How can a small helical protein grip a surface where exposed aromatic and other nonpolar side chains lie among arginines? It must cover the greasy parts while leaving charged groups with partners or water. The surface here belongs to an antitoxin Xre/MbcA/ParS-like toxin-binding domain-containing protein from Pseudomonadota, and the binder has 74 residues. All structures and outcomes below come from a predictive model, so real binding may differ.

Target: MQKMNLEDRIALTRAVVGLLDSWGVGAAGQIALLALPAGTRPGAVRQFRQNTAFPESEQVMERIEHLIGIADALRTSYPRNAHMGNIWMNRTNHRFDDRTPLAAMLEDGLGGIIAVRTHLDCAYDWYISGSDGASR

Starting binder: SEKILKKMRKLFIKMLKKREEFYDKIEKIMAENEEDEAGKKELDKLYEEFFDFEEEYWDEMDALQKELAEELAQ

Here is the predicted structure of the unmutated complex.
Amino acid sequence: MQKMNLEDRIALTRAVVGLLDSWGVGAAGQIALLALPAGTRPGAVRQFRQNTAFPESEQVMERIEHLIGIADALRTSYPRNAHMGNIWMNRTNHRFDDRTPLAAMLEDGLGGIIAVRTHLDCAYDWYISGSDGASR
Amino acid sequence: SEKILKKMRKLFIKMLKKREEFYDKIEKIMAENEEDEAGKKELDKLYEEFFDFEEEYWDEMDALQKELAEELAQ
Repeated sequence: MQKMNLEDRIALTRAVVGLLDSWGVGAAGQIALLALPAGTRPGAVRQFRQNTAFPESEQVMERIEHLIGIADALRTSYPRNAHMGNIWMNRTNHRFDDRTPLAAMLEDGLGGIIAVRTHLDCAYDWYISGSDGASR
Repeated sequence: SEKILKKMRKLFIKMLKKREEFYDKIEKIMAENEEDEAGKKELDKLYEEFFDFEEEYWDEMDALQKELAEELAQ
């Protein structure tokens, strides 16, 4: 685990909770997506939103890395309107078995999170490659 | 497989044009209609139409990518 001071850990924690809030994820869903320890109560999310760092674990940090990667990919895919990324996360989608991408992540755990990230990353890569070809 | 790649390029260009058209429409409504109920309803409809189109775009692109991969494996 890379060492972060407490202030940076709190800032990261608040940013991640804010991100999940923006996707409409409730406290129980946030606990599940982040793989927070068994027994973590929904009230802990309020504390994380304010001034408490997540517990340090490789599992939580892995979840955070993928969730931030998804956020970055959404911002790149919908650069002129951040609300569109939030809408996309909450629309049913054929690629996720007619579930919302959020539902796929909540139901399939890490595998669902990686599937959502992989889809968004592939779409972005095609957009970059295709724009070179399209300029002909 | 040049025909498949050409189809993919045409589809991508169509998506780029649709994306710009959508952004122009929604940004205009947001600039003109601050709290208008009709404006909010129109925005919701535009979002729905765009994401319906985008999902069809990815379905078509995936089918073409699969067809290309199968052709190249032979």

Each variant is compared with its parent, the best design so far. Changed positions always belong to the binder, and the residues they contact belong to the target.

## Variant 1

R19 hydrogen-bonds to the target's S77 backbone, E27 forms a salt bridge with R80, and D59 hydrogen-bonds to H94. What follows from changing R to L at position 19, E to F at position 27 and D to E at position 59?

Predicted affinity decreases sharply, and the model cannot place the binder reliably. Leucine and phenylalanine cannot make the original polar links, a plausible cause, though no single change can be blamed.

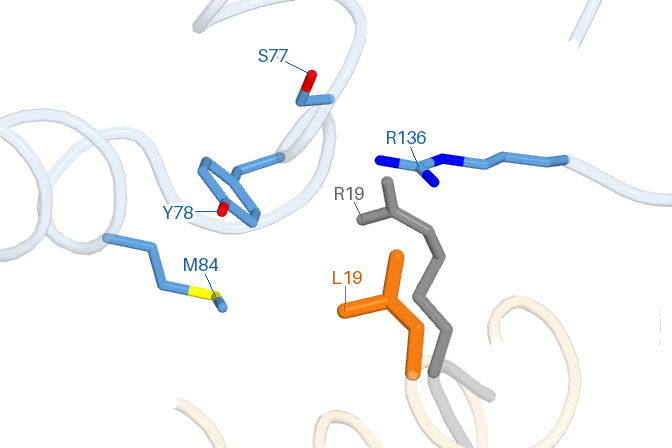
R to L at position 19 near target S77, Y78, M84 and R136, with the old side chain gray, the new one orange and target residues blue. Here and below, any dashes link polar atoms that lie close in one sampled model; only those that persist from model to model count as bonds in the text.

## Variant 2

On the second helix, Y47 hydrogen-bonds to N81 and lies against H83, M84 and I87. E48 pairs with R91, while F51 nestles among Y78, M84, I87, W88 and R91. How do Y to W at position 47, E to Y at position 48 and F to K at position 51 fare together?

The calculation strongly disfavors them and finds no dependable arrangement. A lysine in a largely nonpolar pocket beside an arginine is one suspect, along with the removed salt bridge.

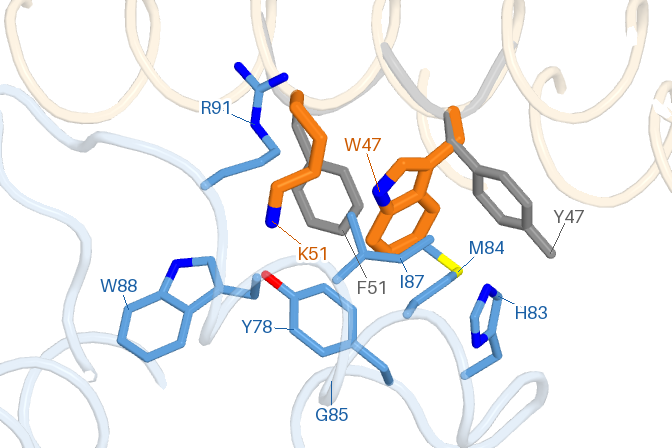
Y to W at position 47 and F to K at position 51, overlaid on the parent's pose near target Y78, M84, W88 and R91.

## Variant 3

F12, on the first helix, rests against W126, Y127, G130 and S131. What does F to R at position 12 do?

It outperforms the parent in silico and is carried forward. R12 still touches W126 and G130, while binder D59 loses its bond to H94 and binder M61 its contact with W126. These losses do not explain the gain; perhaps this spot suits a long side chain with a water-friendly tip.

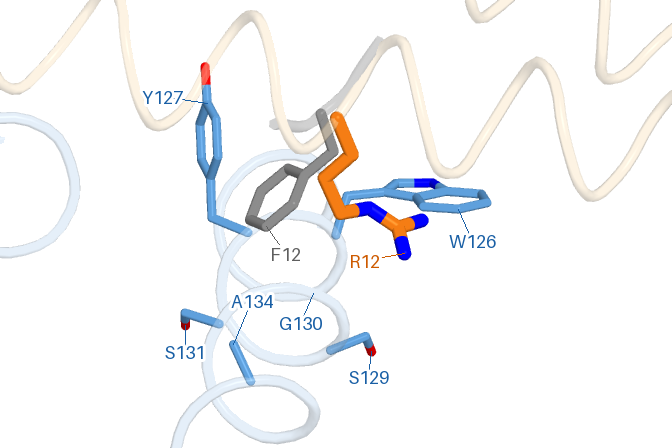
F to R at position 12 beside target W126, Y127, G130 and S131.

## Variant 4

E27 pairs with R80, E54 hydrogen-bonds to Y78 and Y127, and D59 now only grazes H94 and R95. What about E to Q at position 27, E to I at position 54 and D to Q at position 59?

This variant underperforms badly in silico, leaving the binding mode uncertain. Stripping acids from a binder that faces arginines and tyrosine hydroxyls probably costs both charge attraction and hydrogen bonds.

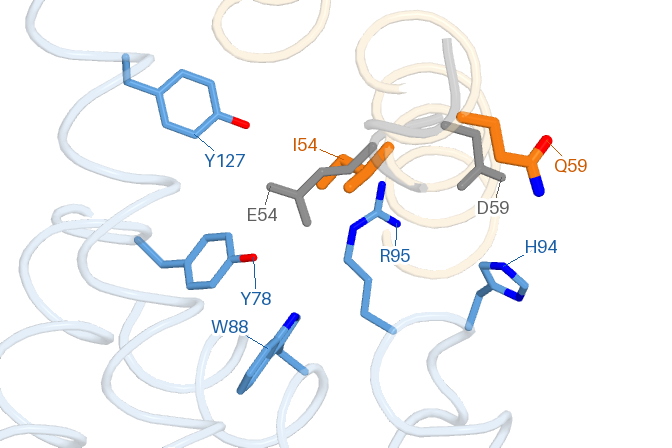
E to I at position 54 and D to Q at position 59, overlaid on the parent's pose near target Y78, H94, R95 and Y127.

## Variant 5

R19 contacts the S77 backbone and Y127, E54 bonds to Y78 and Y127, and D62 pairs with R95. How does the model respond to R to A at position 19, E to K at position 54 and D to E at position 62?

Predicted affinity falls steeply, with no trustworthy complex. Alanine lacks arginine's reach and lysine cannot accept the tyrosines' hydrogen bonds, so either may contribute.

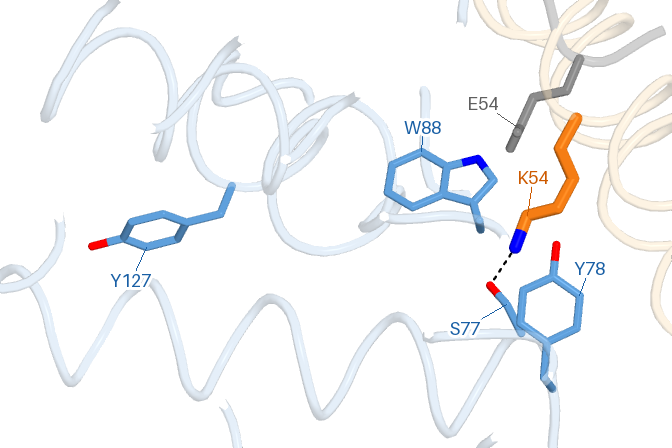
E to K at position 54 near target S77, Y78, W88 and Y127.

## Variant 6

F51 occupies the pocket lined by Y78, M84, I87, W88 and R91. What is the effect of F to W at position 51 alone?

The variant is heavily disfavored by the calculation, which no longer settles on a placement. Tryptophan's larger ring system probably does not fit.

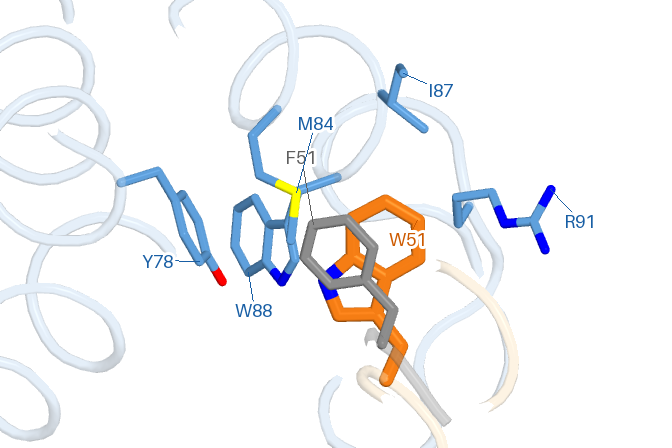
F to W at position 51 among target Y78, M84, I87, W88 and R91.

## Variant 7

W58 lies against A123, W126 and Y127, and its backbone hydrogen-bonds to R95. Where does W to L at position 58 lead?

The modelled interface improves greatly, making this the new parent. L58 keeps the backbone bond and the contacts with A123 and W126. Binder M15 and Y57 now reach the target's Y127, and binder Y23 reaches N81, although R12 leaves W126. The smaller side chain may let both helices sit closer.

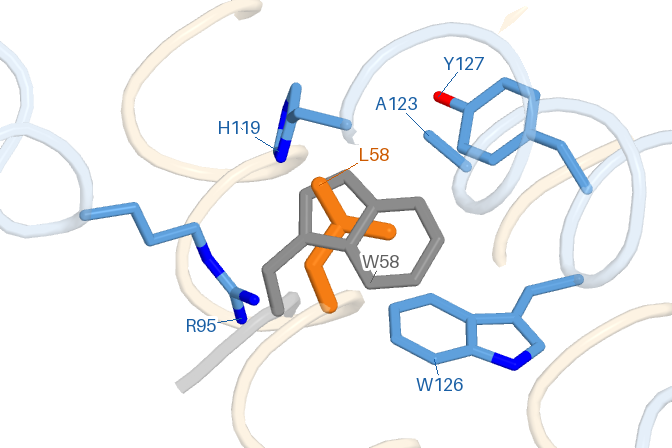
W to L at position 58 near target R95, A123, W126 and Y127.

## Variant 8

L5 brushes A134, M15 leans on Y127, and E54 bonds to and lies against Y78 and Y127. What comes of L to R at position 5, M to G at position 15 and E to D at position 54?

Predicted affinity decreases. R5 finds no lasting partner, G15 hardly reaches Y127, and D54 bonds only to Y127. Glycine removes packing and tends to loosen helices, making it a likely but unproven cause.

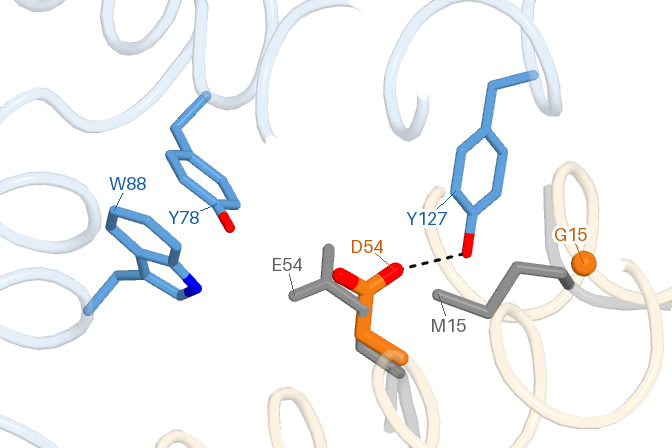
E to D at position 54 and M to G at position 15 near target Y78, W88 and Y127.

## Variant 9

In the current parent, E55 forms a salt bridge with R91. Does E to D at position 55 matter?

The prediction is essentially unchanged, so the parent stays. D55 makes the same bridge, suggesting that either acid can reach the flexible arginine.

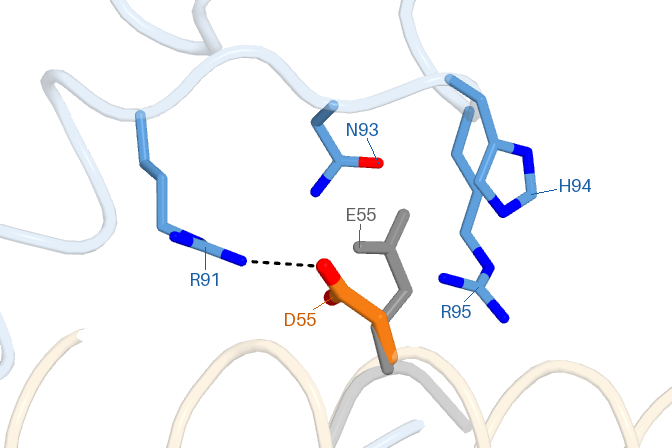
E to D at position 55 near target R91, N93, H94 and R95.

## Variant 10

F50, within the second helix, touches Y78 and M84. What happens with F to P at position 50?

The variant underperforms severely in silico and yields no credible complex. Proline removes the aromatic ring and cannot donate a helical backbone hydrogen bond, so it probably disturbs neighboring F51 too.

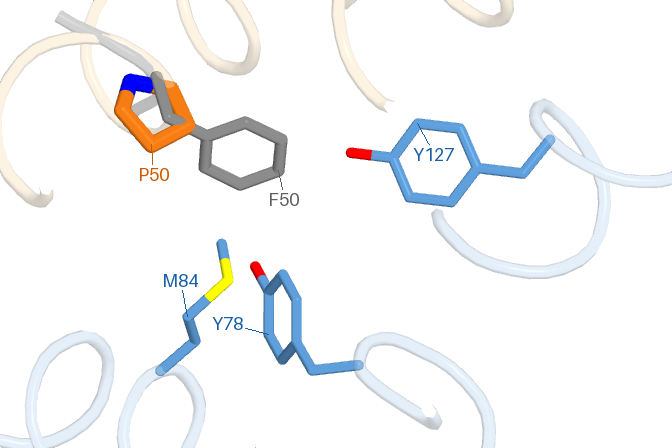
F to P at position 50 near target Y78, M84 and Y127.

## Variant 11

I26, on the first helix, only skims N81 and M84. How does I to M at position 26 compare?

Predicted affinity holds about level, and the change is not kept. M26 settles against the target's M84 while binder Y23 loses contact with N81, possibly an even trade.

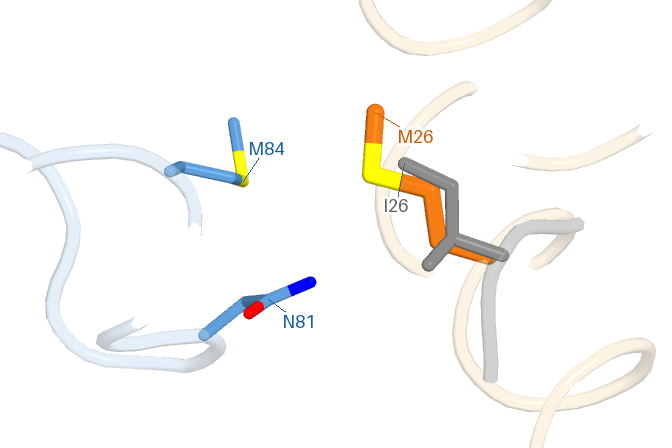
I to M at position 26 beside target N81 and M84.

## Variant 12

E20 pairs with R80, E54 bonds to Y78 and Y127, and E55 pairs with R91. What results from changing E to D at positions 20, 54 and 55 together?

The calculation favors this variant, and all three changes pass into the parent. The aspartates keep those polar links, and D55 adds a salt bridge and a backbone hydrogen bond with R95. Binder R19, Y57 and L58 gain packing against Y78, W126 and R95 respectively, though R12 and L58 each lose a hydrogen bond. Shorter acids may allow a snugger fit. Since D55 alone was neutral and D54 appeared in a disfavored variant, the credit stays with the set.

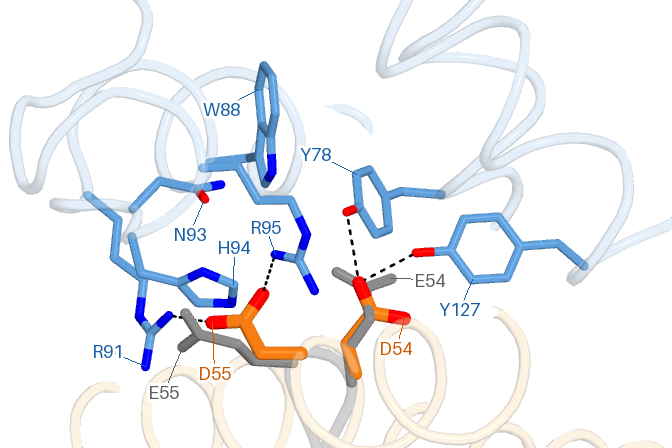
E to D at positions 54 and 55 near target Y78, R91, R95 and Y127.

## Variant 13

F51 still sits among Y78, M84, I87, W88 and R91. What does F to Y at position 51 bring?

The modelled interface deteriorates. Y51 keeps these neighbors and hydrogen-bonds to the M84 backbone, but binder R19 and D54 lose their links to the target's Y78. As with tryptophan, the pocket seems to resist extra bulk, and the new bond does not compensate.

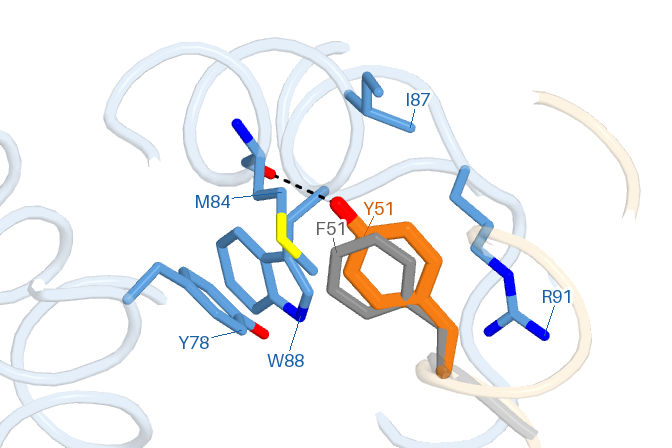
F to Y at position 51 among target Y78, M84, I87, W88 and R91.

## Variant 14

Y23 lies across R80 and M84. How does Y to Q at position 23 perform?

It underperforms the parent in silico. Q23 touches R80 but not M84, and binder D54 loses its bond to Y78. A broad ring probably covers the methionine better than a slender amide can.

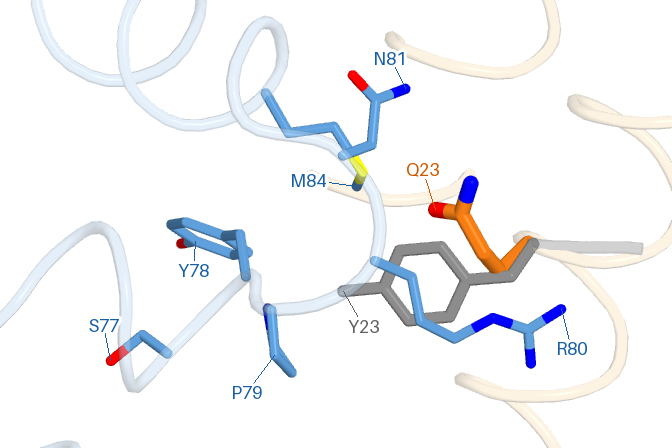
Y to Q at position 23 near target Y78, R80, N81 and M84.

## Variant 15

R12 now sits near the target's R136, another positive charge. What is the result of R to L at position 12?

Predicted affinity drops markedly, and L12 makes only glancing contact with W126, S129 and G130. Removing a like charge might be expected to help, so the contacts offer little explanation. Arginine has now beaten both phenylalanine and leucine, consistent with a preference for a polar side chain.

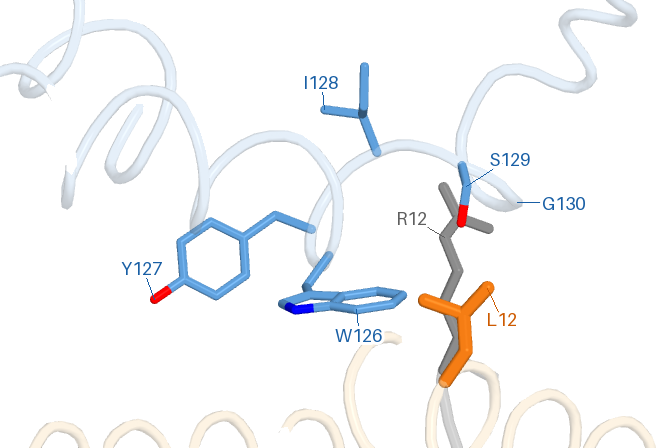
R to L at position 12 near target W126, S129 and G130.

## Variant 16

F51 fills its pocket, D52 pairs with R91, and L58 touches R95, A123, W126 and Y127. What about F to Y at position 51, D to Q at position 52 and L to W at position 58?

The calculation strongly disfavors the combination and cannot position it with confidence. Y51 and W58 each fared worse than the parent's residues in earlier single comparisons, and giving up a salt bridge may add to the cost.

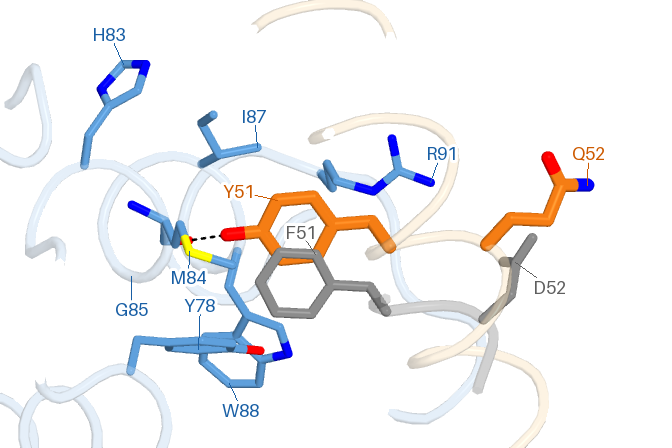
F to Y at position 51 and D to Q at position 52 near target Y78, M84, W88 and R91.

## What the predictions favor

The best design is variant 12, carrying R12, D20, D54, D55 and L58. It far outperforms the starting binder in silico, and its interface is modelled with confidence.

Final binder: SEKILKKMRKLRIKMLKKRDEFYDKIEKIMAENEEDEAGKKELDKLYEEFFDFDDEYLDEMDALQKELAEELAQ

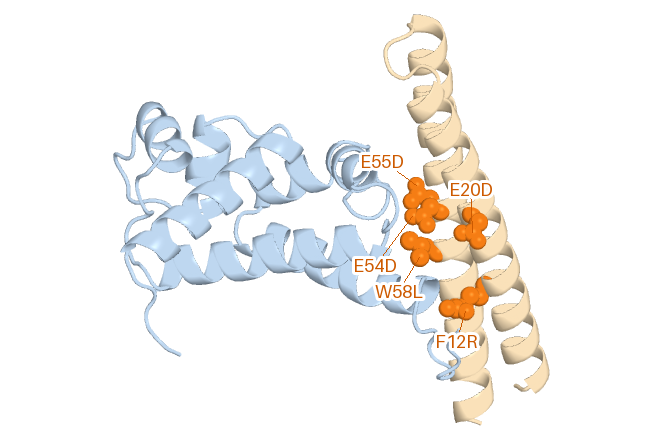
The final complex, with the target pale blue, the binder pale orange and side chains that differ from the start as orange spheres.

The predictions favor an aromatic core around the target's M84, built from binder Y23, Y47, F50 and F51, with phenylalanine the best residue tried at position 51. Against the target's A123, W126 and Y127, they prefer leucine to tryptophan at position 58, with binder M8, M15, Y57 and M61 covering the target's two rings. Arginine is preferred at position 12, for reasons the contacts leave open.

Around this core, the favored design offers acids to the target's arginines: positions 20, 24 and 27 for R80, positions 48, 52 and 55 for R91, and positions 55 and 59 for R95. Binder D54 bonds to the target's Y78 and Y127, and binder R19 to the S77 backbone. The calculations argue against enlarging position 51 or 58, removing the ring at position 23, and placing proline at position 50. Glycine at position 15 and the loss of the acids or R19 also look unfavorable, though those changes were tested only in combinations.